# Nanobody replacements against an Avibacterium PRD domain-containing protein

The surface this nanobody covered on its target, a PRD domain-containing protein from Avibacterium, was mostly helical, with exposed hydrophobic side chains bordered by glutamines, an aspartate and a short loop. All structures and outcomes here were computed, and none was measured experimentally.

Target sequence: MRLQQQLTFLLQRKLIDEEIVQWMLHIRDHLHTQWHADVESPQVFMLFNHFAMALGRIKRGYAAHPLAQEILAEMQSAVVFPQVFQRHIELMQLIPLAIPDSEQTHFMANIYALSLSQPQILD

Starting nanobody: QVQLQESGGGLVQPGGSLRLSCAASGTAFLSFLMGWYRQAPGKERELVASILDDGNAVYAESVEGRFTISRDNVKNTLYLQMNSLKPEDTAMYYCRDYGRNSWGQGTQVTVSS

Co-folded model of the target and the binder:
Amino acid sequence: MRLQQQLTFLLQRKLIDEEIVQWMLHIRDHLHTQWHADVESPQVFMLFNHFAMALGRIKRGYAAHPLAQEILAEMQSAVVFPQVFQRHIELMQLIPLAIPDSEQTHFMANIYALSLSQPQILD
Amino acid sequence: QVQLQESGGGLVQPGGSLRLSCAASGTAFLSFLMGWYRQAPGKERELVASILDDGNAVYAESVEGRFTISRDNVKNTLYLQMNSLKPEDTAMYYCRDYGRNSWGQGTQVTVSS
């Protein structure tokens, strides 16, 4: 419910399109059924908002600057990073859009952050 | 524009090995995330393996333990070592650069007795 309201807002503002709405709903279902995430949590809402905004930006031809190199290196050195990477690959399979390297660093950071509050997503 | 060129395919007997290469061209290094896909006749293209710039890799269940993805970030080349090949591995193999959504034209692997 909260995600649908946010997606409607972003759509009305023309920050995303109907295609992105459908991709985000599929991602929510994947997180729920495959990752066992609490998809009504504030942490998942923050992740969804970031992904939707990023996809809209990418479709308009822009990309955020990459995650700071120090932060990326810290994340990649974490014991759980291989599992975070596997989840990232699952999401990349759901999104038929080219995701620039810089945006991928942020996608993985959001998955990593979610795993700190909901470690069951990495089981 | 990044162009990807696969090589190393061929005809091999069951139990044999092949090593595929994918060379990137242009002014950029390999993207952060690279992968190998394959497509058998009459089937959808499927992920075989993916590798991140730090060497972390993910494999399809059907190839885990038999295939090894690797990358050389100095030569900007992606590799797929395929061991213990089976007839089911027969397919056109494609290199993918995820960041640019670029694909190579493919290299044929045929495993036949």

Numbering runs sequentially along each chain and follows no antibody scheme. Every replacement was made in the binder, on the best design so far, and judged against that design.

## Trial 1: Phe32Ile/Ile51Phe

Phe32Ile/Ile51Phe was predicted to bind far more weakly. Binder Phe32, in CDR1, had nestled among target Leu72, Asp101, Gln104, Thr105 and Met108, while binder Ile51 only grazed target Phe85. The variant could not be placed reliably. Losing the well-surrounded ring is a plausible cause, although the two replacements were not separated.

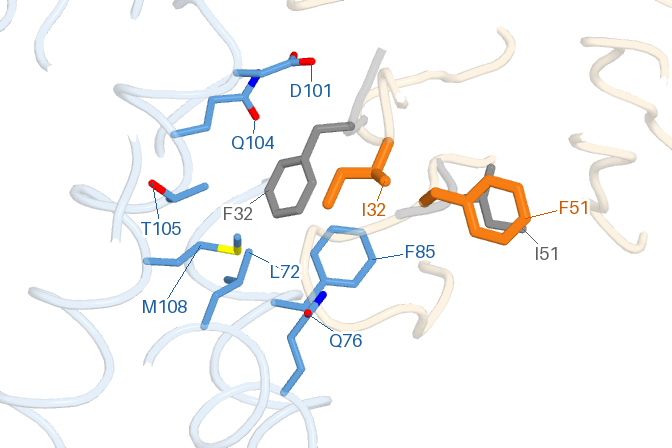
Phe32Ile/Ile51Phe laid onto the earlier pose near target Leu72, Phe85 and Met108, with old side chains gray, new ones orange and target residues blue. These views use one predicted model apiece and draw its polar contacts as dashes; the text counts only contacts that most of the models share.

## Trial 2: Leu52Arg

With Leu52Arg, computed binding fell sharply. The CDR2 leucine had rested against target Phe81, Phe85 and Met108, and no dependable arrangement emerged for arginine. A long, charged side chain probably suited this oily patch poorly.

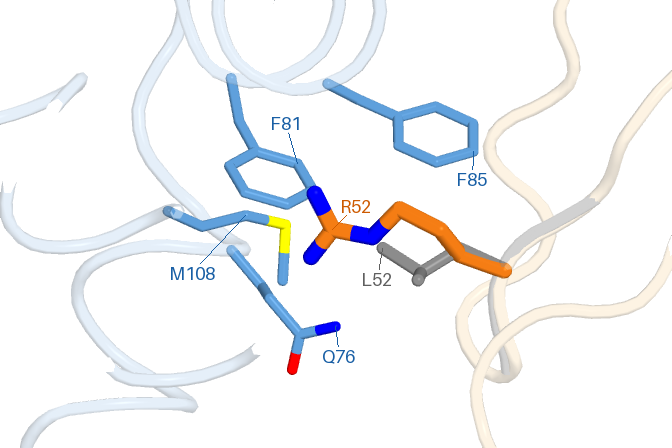
Leu52Arg overlaid on the earlier pose, with target Phe81, Phe85 and Met108.

## Trial 3: Asp54Gly/Gly99Glu

Asp54Gly/Gly99Glu lowered computed binding. Glycine gave up the hydrogen bond from binder Asp54 to target Gln76, though binder Asn56 gained one there. In CDR3, Glu99 met target Pro100 and hydrogen-bonded to the backbone of target Asp101, but brought two negative charges together. That repulsion may have outweighed the new contacts.

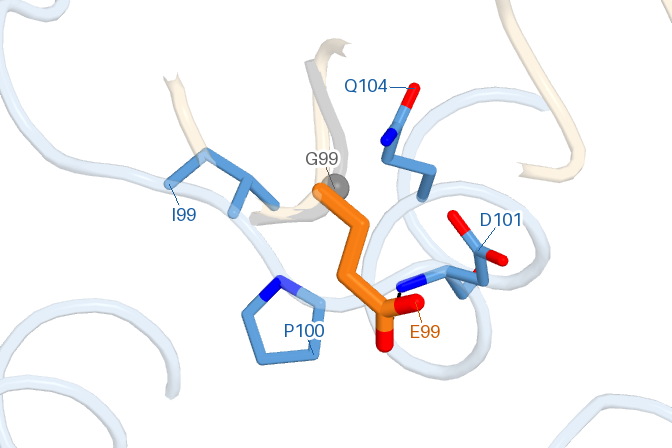
Gly99Glu beside target Pro100, Asp101 and Gln104.

## Trial 4: Leu52Phe

Leu52Phe was predicted to bind much more weakly, and its position on the target was uncertain. Hydrophobicity alone was evidently insufficient: the space by target Phe81, Phe85 and Met108 may fit leucine better than a rigid ring.

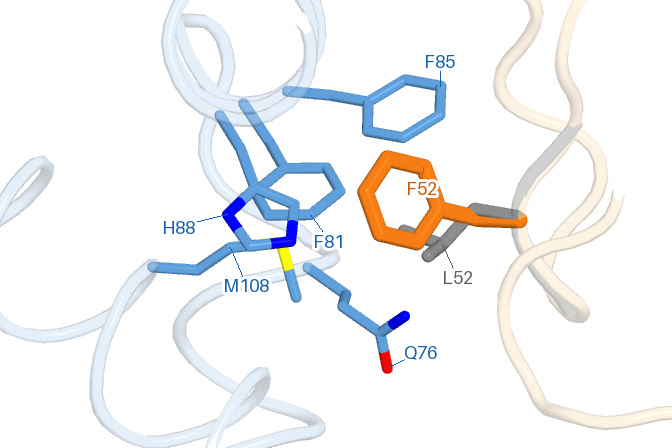
Leu52Phe overlaid on the earlier pose, with target Phe81, Phe85 and Met108.

## Trial 5: Val58Ile/Tyr98Phe

Computed binding went up with Val58Ile/Tyr98Phe, and both were kept. Binder Ile58 retained valine's contacts with target Phe85 and Gln86, though not Ile89 in this model. Binder Phe98 lay against target Met92, as tyrosine had. Greater hydrophobicity may have helped at either site, but the contacts showed no clear gain.

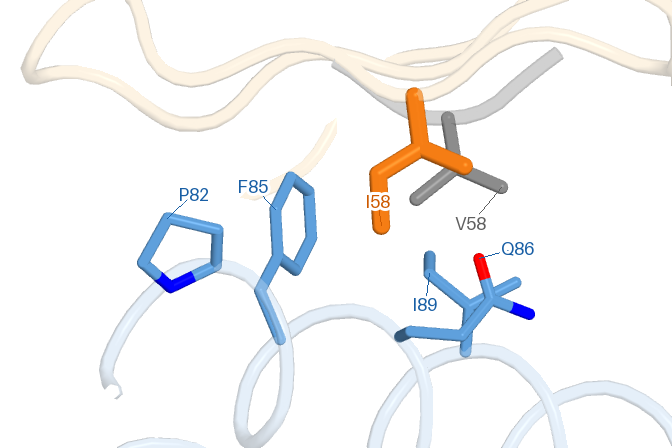
Val58Ile with target Phe85, Gln86 and Ile89.

## Trial 6: Asp54Asn

Asp54Asn was predicted to bind more tightly and was carried forward. Binder Asp54 had hydrogen-bonded to target Gln76, whereas asparagine only brushed it. The contacts did not explain the gain, though shedding a charge at the interface may have helped.

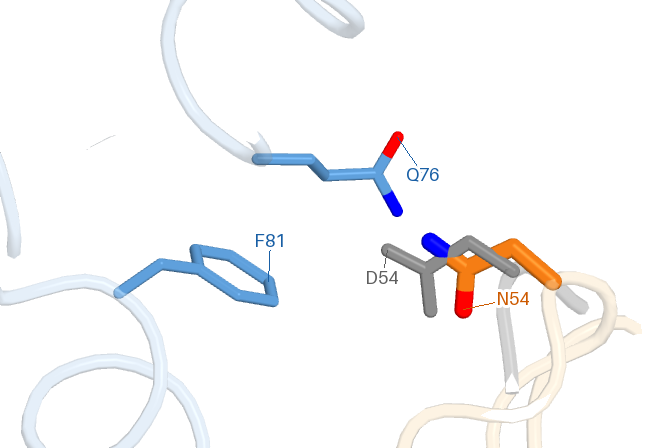
Asp54Asn near target Gln76 and Phe81.

## Trial 7: Arg96Trp/Gly99Leu

Arg96Trp/Gly99Leu caused a large drop in computed binding. Binder Arg96 had skimmed target Met92, and binder Gly99 had lain lightly along target Ala98 to Asp101 and Gln104. The variant had no trustworthy placement. Either replacement might have crowded the interface or reshaped CDR3.

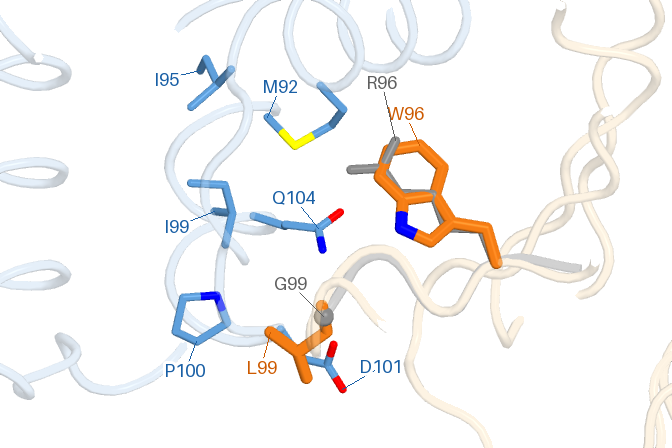
Arg96Trp/Gly99Leu overlaid on the earlier pose, with target Met92, Pro100 and Asp101.

## Trial 8: Gly99Ser

Gly99Ser left computed binding essentially unchanged and was not kept. Unlike glycine, serine leaned on target Pro100 and hydrogen-bonded to target Asp101 and Gln104. Such bonds may merely have replaced those these groups would make with water.

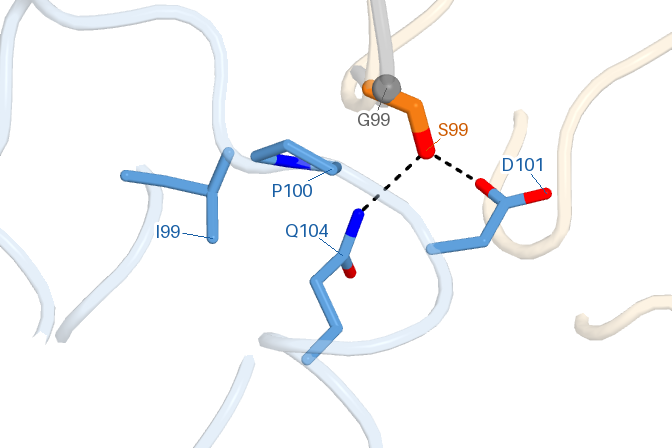
Gly99Ser with target Pro100, Asp101 and Gln104.

## Trial 9: Asn56Phe/Ala57Ile

For Asn56Phe/Ala57Ile, computed binding went down steeply. Binder Asn56 had touched target Phe85, and phenylalanine reached Phe81 and Pro82 as well. Position 57 remained marginal. Meanwhile, binder Leu33 lost target Gln104, and binder Ile58 lost target Ile89, which it had regained. The added bulk may have disturbed the neighboring fit.

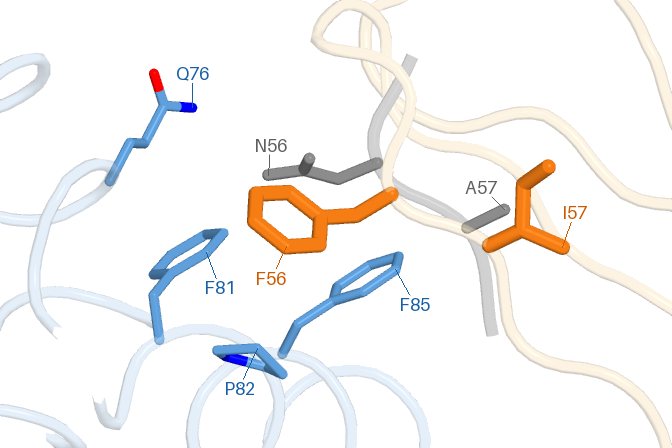
Asn56Phe/Ala57Ile near target Phe81, Pro82 and Phe85.

## Trial 10: Phe29Ser/Asn56Asp

Phe29Ser/Asn56Asp was predicted to bind more tightly, giving a new best design so far. Neither residue at binder position 29 consistently reached the target. Asn56 had rested on target Phe85, while Asp56 made only glancing contact with it, Gln76 and Phe81. Binder Phe32 recovered contact with target Thr105, hinting at a subtle repositioning that neither replacement alone can be credited with.

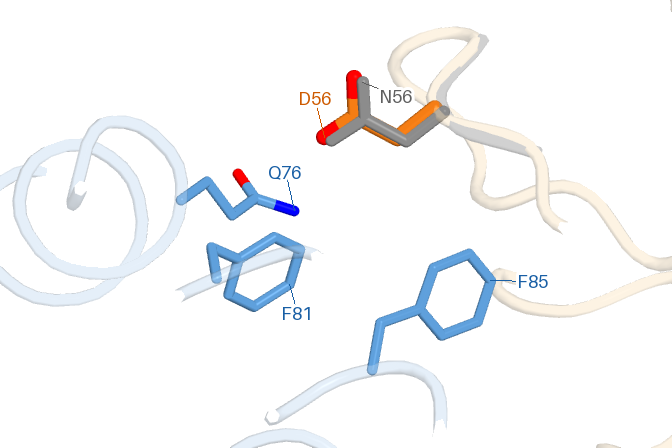
Asn56Asp near target Gln76, Phe81 and Phe85.

## Trial 11: Asn54Arg/Ile58Glu

Computed binding dropped heavily with Asn54Arg/Ile58Glu. Arginine made fuller contact with target Gln76 than asparagine had. Glutamate kept isoleucine's neighbors, target Phe85, Gln86 and Ile89, but set a charge against mostly nonpolar surface, a likely cost. Binder Leu33 also lost target Ile89.

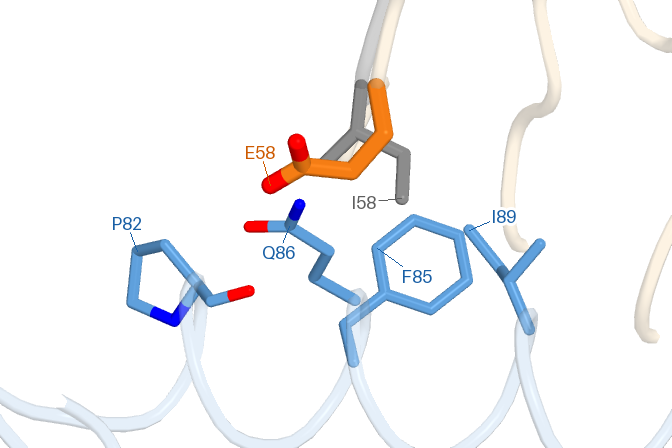
Ile58Glu against target Phe85, Gln86 and Ile89.

## Trial 12: Phe32Tyr/Phe98Tyr

Phe32Tyr/Phe98Tyr was predicted to bind more weakly. Binder Tyr32 gained a hydrogen bond to target Gln76 but lost contact with Gln104. Binder Tyr98 kept target Met92, adding Ile89 and a backbone hydrogen bond with Ile99. The new bonds may not have repaid the cost of partly burying either hydroxyl.

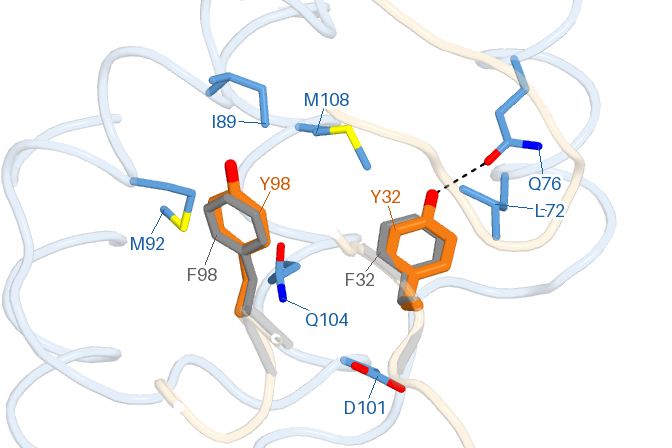
Phe32Tyr/Phe98Tyr with target Gln76, Ile89, Met92 and Gln104.

## Trial 13: Gly99Ser

Gly99Ser, tried on the newer design, made no appreciable difference to computed binding. Serine again turned glycine's faint contacts into hydrogen bonds with target Asp101 and Gln104, without evident benefit. Glycine stayed.

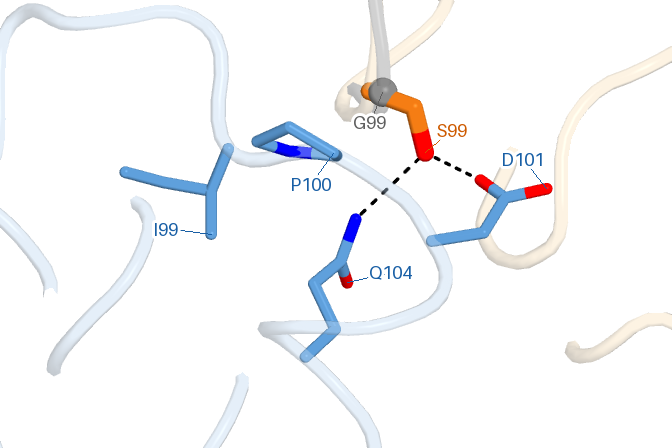
Gly99Ser beside target Asp101 and Gln104.

## Trial 14: Leu52Val/Asn101Leu

Leu52Val/Asn101Leu was predicted to bind far more weakly. Binder Leu52 had spanned target Phe81 and Phe85, but the shorter valine reached only Phe85. Binder Leu101 touched target Ala98, just as asparagine had. Lost reach at position 52 is a reasonable suspect, though it was not isolated.

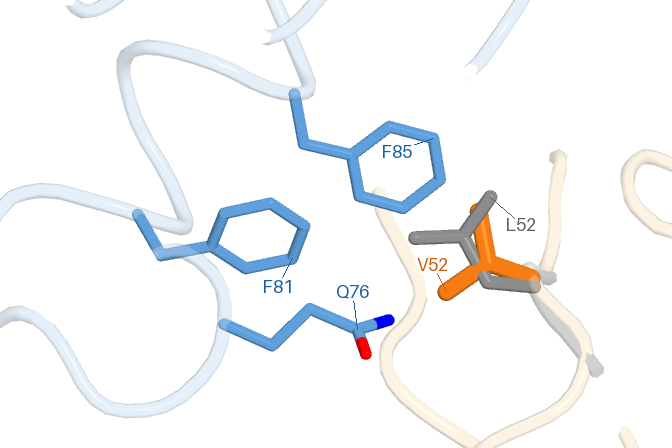
Leu52Val near target Phe81 and Phe85.

## Trial 15: Asn101Gly

Asn101Gly raised computed binding and was retained. The binder's contact with target Ala98 became faint, while binder Asp56 settled against target Phe85. Removing the side chain may have relieved crowding or let CDR3 relax.

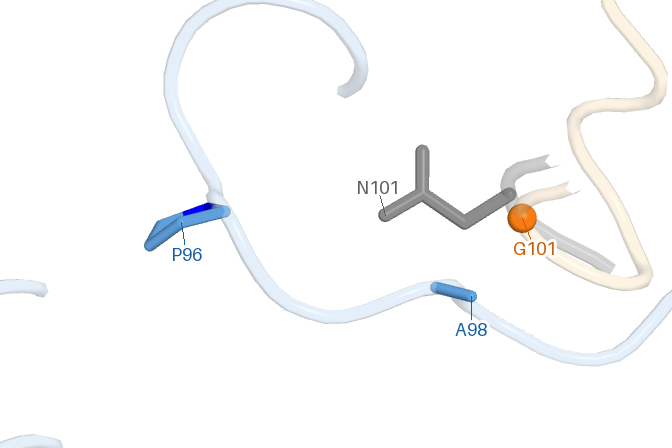
Asn101Gly near target Pro96 and Ala98.

## Trial 16: Ile51Leu

With Ile51Leu, computed binding went down. Both side chains only grazed target Phe85, and binder Asn54 drew closer to target Gln76. These contacts did not account for the loss, which may reflect how isoleucine supported CDR2.

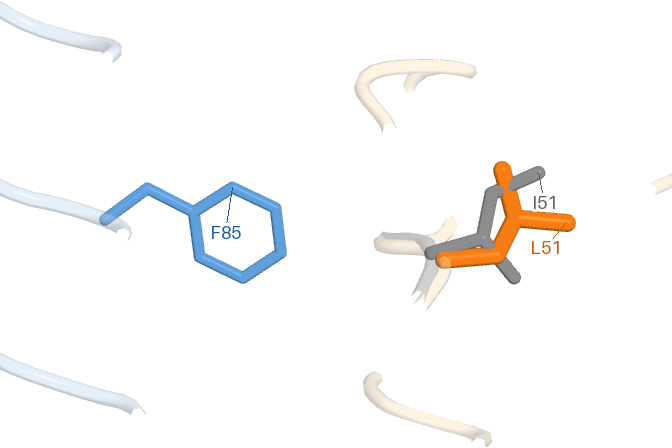
Ile51Leu near target Phe85.

## The resulting design and the target's preferences

The best design overall came from trial 15 and carried Phe29Ser/Asp54Asn/Asn56Asp/Val58Ile/Tyr98Phe/Asn101Gly. It was predicted to bind far more tightly than the starting nanobody, with a confidently modelled interface.

Final sequence: QVQLQESGGGLVQPGGSLRLSCAASGTASLSFLMGWYRQAPGKERELVASILDNGDAIYAESVEGRFTISRDNVKNTLYLQMNSLKPEDTAMYYCRDFGRGSWGQGTQVTVSS

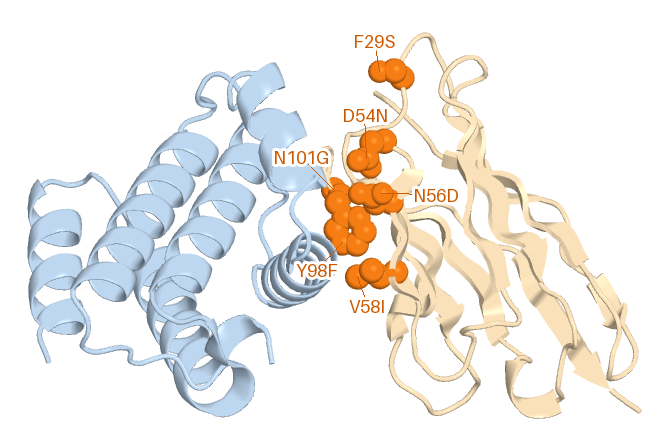
The final complex, with the target pale blue, the binder pale orange and side chains that differ from the start as orange spheres.

The predictions favored a closely fitted hydrophobic core. Binder Phe32 sat among target Leu72, Asp101, Gln104, Thr105 and Met108, with a backbone hydrogen bond to Asp101. Binder Leu52 bridged target Phe81 and Phe85, binder Leu33 and Ile58 covered target Phe85 and Ile89, and binder Phe98 met target Met92. Framework Leu47 added contact with target Gln93.

Around that core, the predictions favored modest side chains in the binder: asparagine at 54, aspartate at 56, glycine or serine at 99 and glycine at 101, with isoleucine retained at 51. They argued against changing Leu52 and, less conclusively because those replacements came in pairs, against altering Phe32, putting a charge at 58, placing an acid near target Asp101, or adding bulk at 56, 57, 96 or 99. Extra hydrogen bonds and contacts did not by themselves improve computed binding.